# Side-chain edits in a minibinder against a hemerythrin-like protein

The target is a hemerythrin-like domain-containing protein from Campylobacterota.

Target sequence: MFFDLFSSKNKKIVKRWMKEHEEIVTLAHKIIAAYSSNNHILAKKELISLNNTAVNHLMNEDIELYKLLKKRNDMHHKIESDIKKFKENFSETKINLMKFLTYYSKAETPLDESFFDQFNSLVGILGERIDFEENNLYQKLEAI

Starting binder sequence: MTRKETIAMILKTIKFIKRRLAKAKGAKTKDDYRFLIGVAQTAYDTGIGLAFNLRVVLWVLPDVLERDDPEQ

All structures and effects on binding described here are inferred by computation, not observed in experiments.

## The helix 3 face around target M59

The first candidate makes R55Y+V60E in helix 3 of the starting binder, which serves as the template. Binder R55 lies against target M59 and hydrogen-bonds to target N60, while binder V60 only grazes target K94, I95 and M98. The pair is predicted to weaken binding greatly, and no reliable complex emerges. A glutamate may be poorly tolerated beside the nonpolar I95 and M98, although the tyrosine could also be responsible.

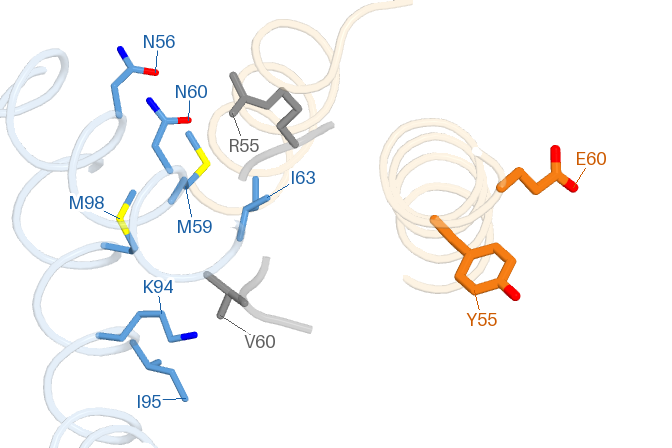
R55Y+V60E, overlaid on the template's pose near target M59, N60, K94, I95 and M98, with old side chains in gray, new ones in orange and target residues in blue. Dashes in these pictures mark polar contacts in a single prediction; a bond that most other predictions lack is treated as absent in the text.

F52M+R55Q replaces the binder phenylalanine that rests on target V55 and M59, along with the same arginine. This candidate ranks far lower and cannot be placed on the target with confidence. Exchanging a rigid ring for a flexible chain while shortening its neighbor may loosen the cover over target M59.

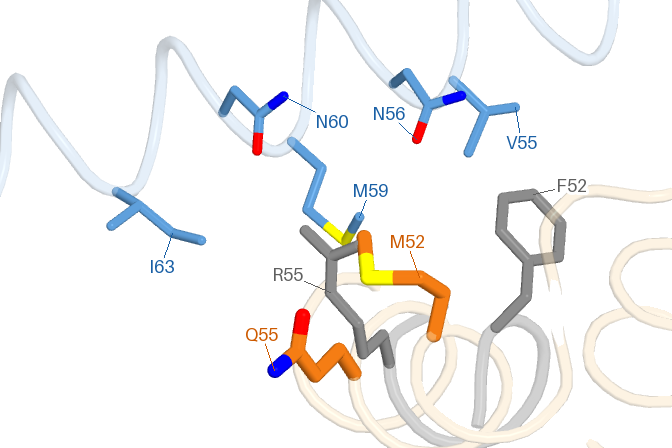
F52M+R55Q, shown with target V55, N56, M59 and N60.

F52R+V60L again removes the ring from target V55 and M59, and enlarges the binder valine that just reaches K94, I95 and M98. The calculation favors this candidate, and it becomes the template. Binder L60 now sits firmly against all of those last residues, whereas R52 only brushes target N51, N52 and V55. Binder D63 stays against target S91 but loses its hydrogen bond there. The longer leucine plausibly fills space that valine leaves open, though its contribution is not separated from the arginine's.

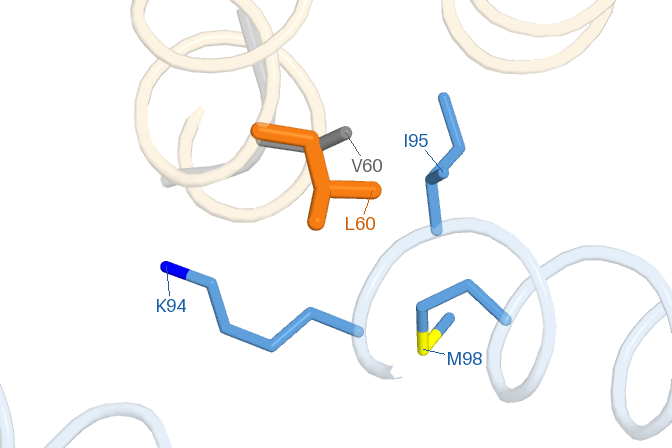
V60L, shown with target K94, I95 and M98.

In this template, binder R55 contacts target M59, and binder V56 contacts M59 and M98. With R55V+V56I, predicted binding is essentially unchanged, so the template is kept. The new valine still meets target M59, and the isoleucine instead meets target V55. Nonpolar contact may be enough at binder position 55, since the arginine's charge is dispensable in this pairing.

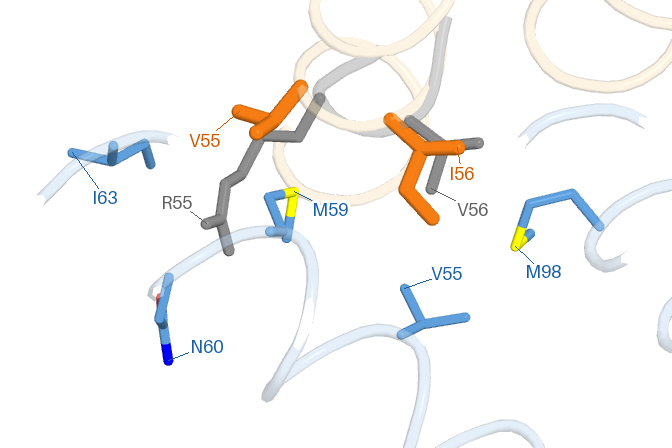
R55V+V56I, shown with target V55, M59 and M98.

## Helices 2 and 3 along target S91 to T102

D31E+D32G+F35Y+D63W reaches across both contacting helices. Binder D31 and D32 form salt bridges with target K99, D32 also touches I95, and F35 covers I95, M98, K99 and T102. Binder D63 lies against target S91 and pairs with K94. The candidate is expected to be a much weaker binder, and its placement is uncertain. Removing acidic partners of the target lysines is one likely cost, and glycine may also destabilize helix 2.

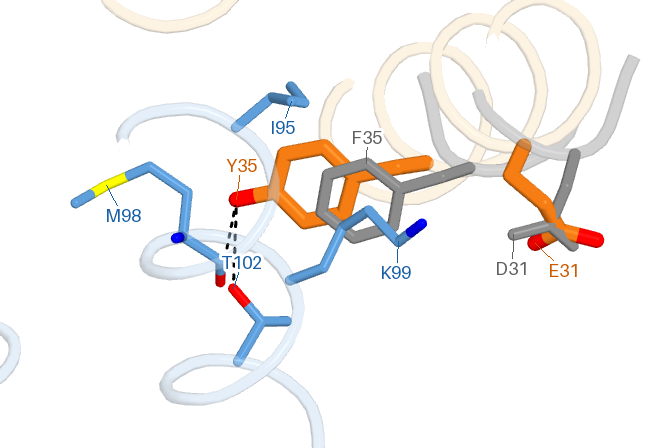
D31E and F35Y, shown with target I95, M98, K99 and T102.

V56L+W59N alters the middle of helix 3. Binder V56 touches target M59 and M98, while binder W59 lies among target L58, M59, D62, K94 and M98 and hydrogen-bonds to D62. These edits are strongly disfavored by the calculation, which finds no dependable binding geometry. Asparagine can donate a hydrogen bond, but it probably cannot replace the broad nonpolar surface of an indole ring.

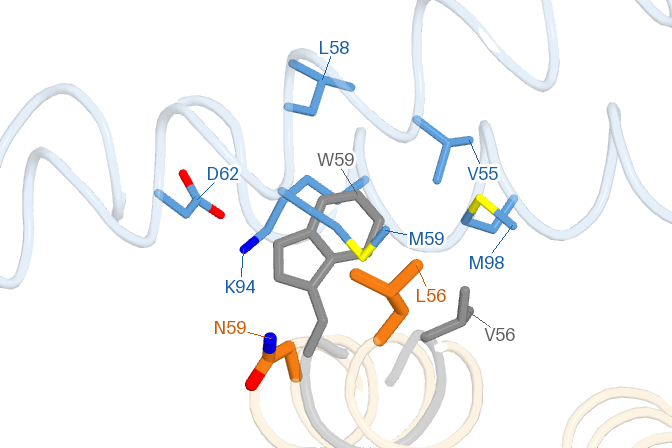
V56L+W59N, overlaid on the template's pose near target L58, M59, D62, K94 and M98.

V56A+V64R shortens the binder valine beside target M59 and M98 and replaces another that lightly touches I95. Predicted binding is far worse, with no trustworthy model of the complex. Alanine may leave a gap by the methionines, or the long, charged arginine may fit badly near target I95.

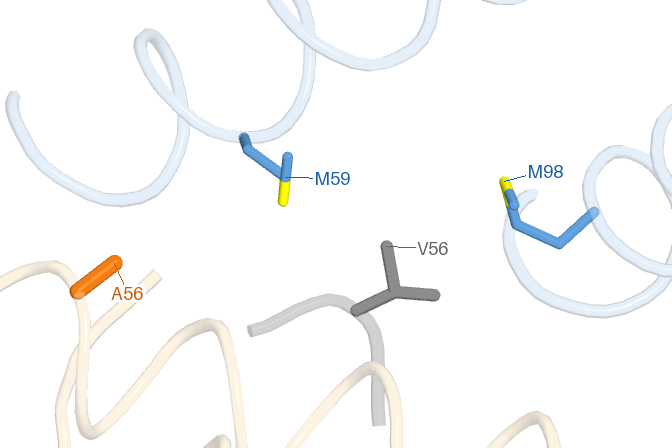
V56A, overlaid on the template's pose near target M59 and M98.

The next candidate combines K28E+D32Y+R55L+W59Y. Binder K28 touches target E92 and lies near the like-charged K99, and D32 contacts I95 and pairs with K99. Binder R55 rests on target M59, and W59 occupies its site between target L58, M59, D62, K94 and M98. The combination ranks far lower and yields no credible pose. Although E28 could relieve repulsion from K99, it would face the acidic E92, and the candidate also gives up both D32 and the indole. Any of these could contribute.

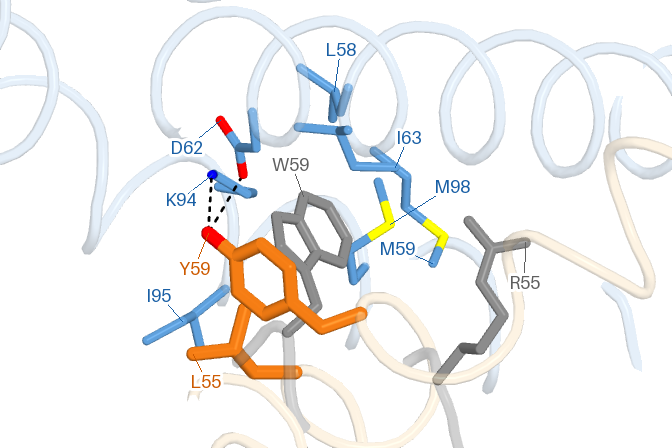
R55L and W59Y, shown with target L58, M59, D62, K94 and M98.

## The contact surface and its surroundings

L36M+I48K changes a binder residue in helix 2 and another in a loop, neither of which touches the target consistently. The edits are predicted to strengthen binding, and both are carried into the template. The new side chains also lack steady target contacts, but binder W59 gains a backbone hydrogen bond with target K94. A small adjustment in how the binder sits is possible, though the contacts do not show how either edit would cause it.

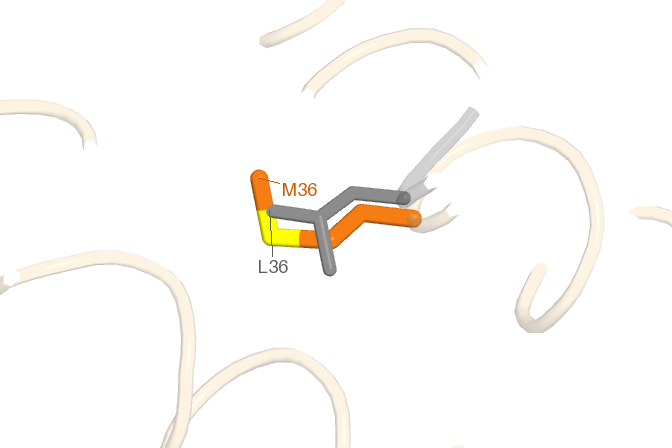
L36M, with no target residue close enough to be drawn.

D32Q+L60M edits the binder residues flanking target I95. D32 touches it and pairs with target K99, while also lying near the like-charged E92. Binder L60 contacts target K94, I95 and M98. This candidate is predicted to bind worse. Q32 keeps the I95 contact but loses the salt bridge, and M60 retains only M98. Binder R67 gains a hydrogen bond to target S91, and the like-charge approaches to E92 and K99 disappear. These benefits apparently do not offset the lost ion pair and reduced packing.

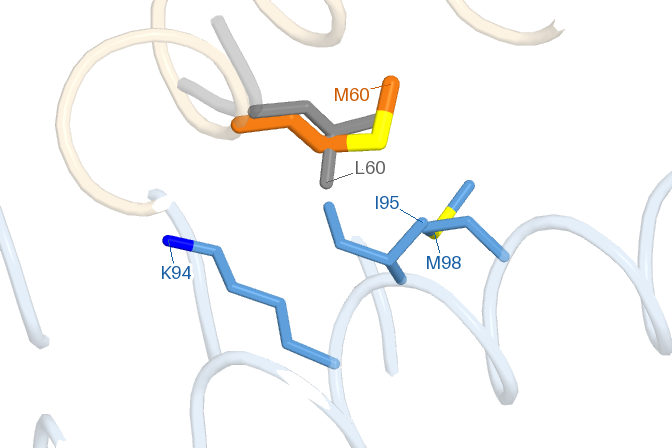
L60M, shown with target K94, I95 and M98.

R52T+R55E+L60I+R67Q runs along helix 3. Binder R52 skims target N51, N52, V55 and N56, and R55 contacts target M59 and hydrogen-bonds to N60. Binder L60 meets target K94, I95 and M98, and R67 forms a salt bridge with E92. A much weaker binder is expected from these edits. T52 and Q67 have no steady target contact, E55 hardly reaches target M59, and I60 keeps only M98. Binder D32 also loses target I95, binder V56 loses M59, and W59 loses its backbone hydrogen bond. Despite new contacts from binder K28 and D63, the interface seems to loosen broadly, perhaps helped by removing positive charge near the acidic target residues.

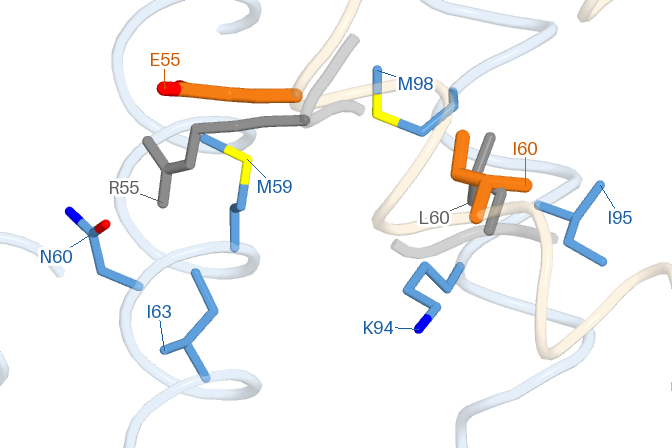
R55E and L60I, shown with target M59, N60, K94, I95 and M98.

## The aromatic residues around target M98

D32L+W59Y replaces the binder aspartate that touches target I95 and pairs with K99. It also replaces the tryptophan that contacts target L58, M59, K94 and M98 and hydrogen-bonds to D62 and K94. The calculation strongly disfavors the pair and cannot settle on a bound arrangement. Leucine cannot form the salt bridge, and tyrosine's smaller ring and differently placed donor may fit the tryptophan's site poorly.

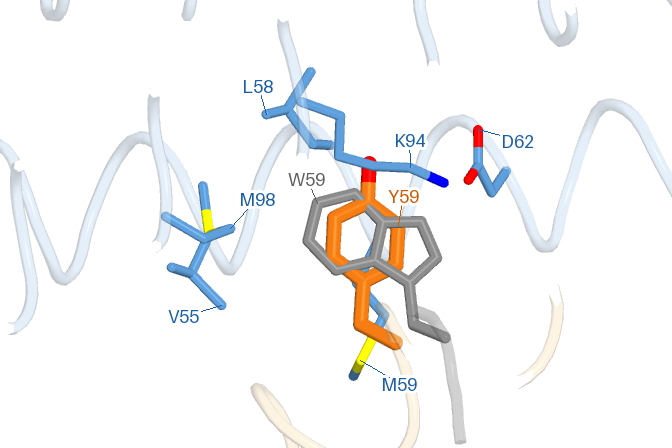
W59Y, shown with target L58, M59, D62, K94 and M98.

F35Q+W59Y makes the same tryptophan substitution and removes the binder ring covering target I95, M98, K99 and T102. It too is predicted to weaken binding sharply, leaving the pose unresolved. Both original rings contact target M98, so changing them together probably strips away much of the nonpolar center of the interface.

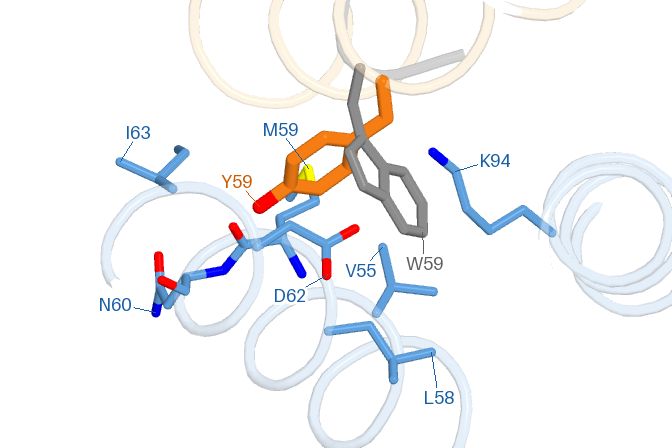
W59Y, overlaid on the template's pose near target L58, M59, D62 and K94.

F35L+R52T puts an aliphatic side chain in place of that phenylalanine and shortens the binder arginine that skims target N51, N52, V55 and N56. The candidate ranks far below the template. L35 keeps target M98, K99 and T102 but not I95, and T52 makes no lasting contact. Although binder D63 gains a hydrogen bond to target S91, binder V56 loses M59 and L60 loses I95. The smaller side chains appear to support less packing, even at unedited positions.

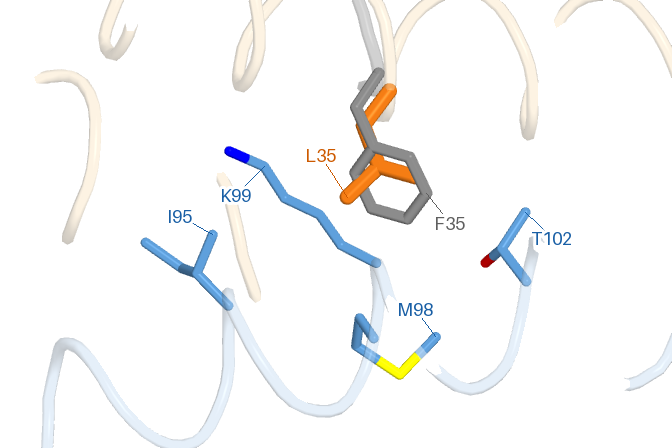
F35L, shown with target I95, M98, K99 and T102.

## The binder scaffold and the edge near target N51

M9E+I10L+N53S+P70A changes two binder residues in helix 1 and two in helix 3, all without steady target contacts. The candidate is predicted to bind better and becomes the template. The new residues also stay clear of the target, but binder R52 now hydrogen-bonds to the backbone of target N51 and rests against V55. Alanine generally suits a helix better than proline, so a structural effect is plausible, but no single edit can be credited.

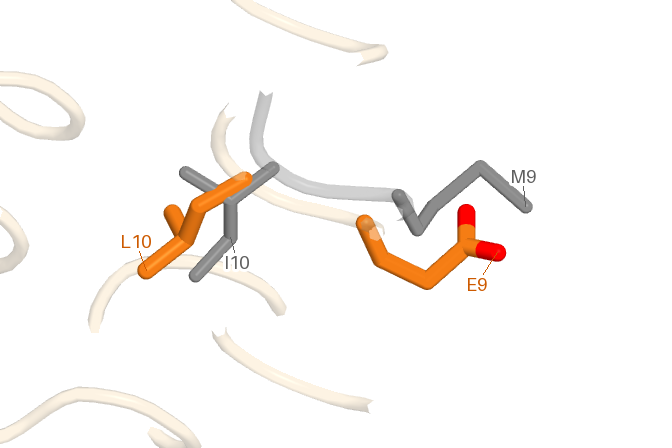
M9E and I10L, with no target residue close enough to be drawn.

D31E+R52F lengthens the binder aspartate that now only grazes target K99. It also restores the original phenylalanine in place of R52, which hydrogen-bonds to target N51, including its backbone, and touches V55. This candidate ranks lower, and neither edit is kept. E31 forms a salt bridge with target K99, F52 covers target V55 and M59, and binder R55 and D63 gain hydrogen bonds to target N56 and S91. The lost bonds to N51 may outweigh these gains, but the contacts alone do not settle the cause.

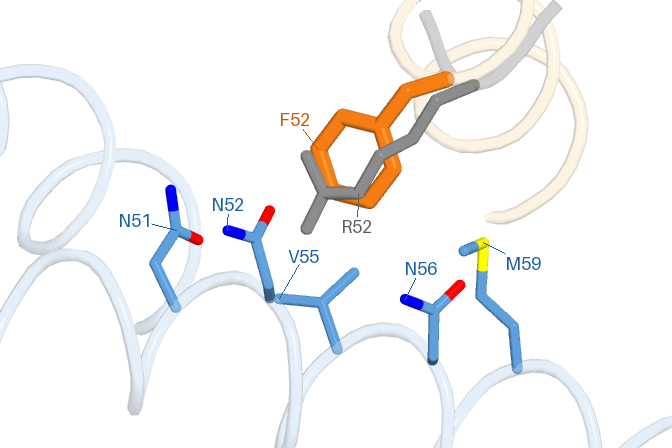
R52F, shown with target N51, N52, V55, N56 and M59.

## What the target asks of a binder

The best design carries M9E+I10L+L36M+I48K+F52R+N53S+V60L+P70A. It is predicted to bind far better than the starting design, with a confidently modelled interface.

Final binder sequence: MTRKETIAELLKTIKFIKRRLAKAKGAKTKDDYRFMIGVAQTAYDTGKGLARSLRVVLWLLPDVLERDDAEQ

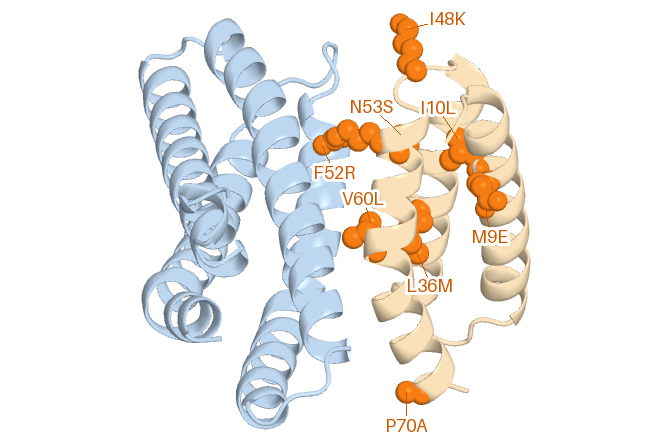
The final complex, with the target in pale blue, the binder in pale orange and side chains that differ from the start as orange spheres.

The predictions favor close nonpolar packing over target M59, I95 and M98. The binder supplies it through aromatic F35 and W59, a branched aliphatic residue at 56, and leucine at 60, with W59 also hydrogen-bonding to target D62 and K94. Every candidate that replaces either ring ranks far lower, though always with other edits present.

Around this center, the calculations favor complementary polar groups: binder D32 opposite target K99, D63 opposite K94, K28 and R67 opposite E92, and R52 reaching N51. Binder position 55 covers target M59 and accepts arginine or, alongside V56I, valine.

The predictions argue against shrinking the central side chains, placing glutamate at binder 55 or 60, using threonine at 52, or removing the acid at 32, all judged from combined edits. They also favor attention to residues outside the interface, since two of the three accepted candidates change only positions with no steady target contact.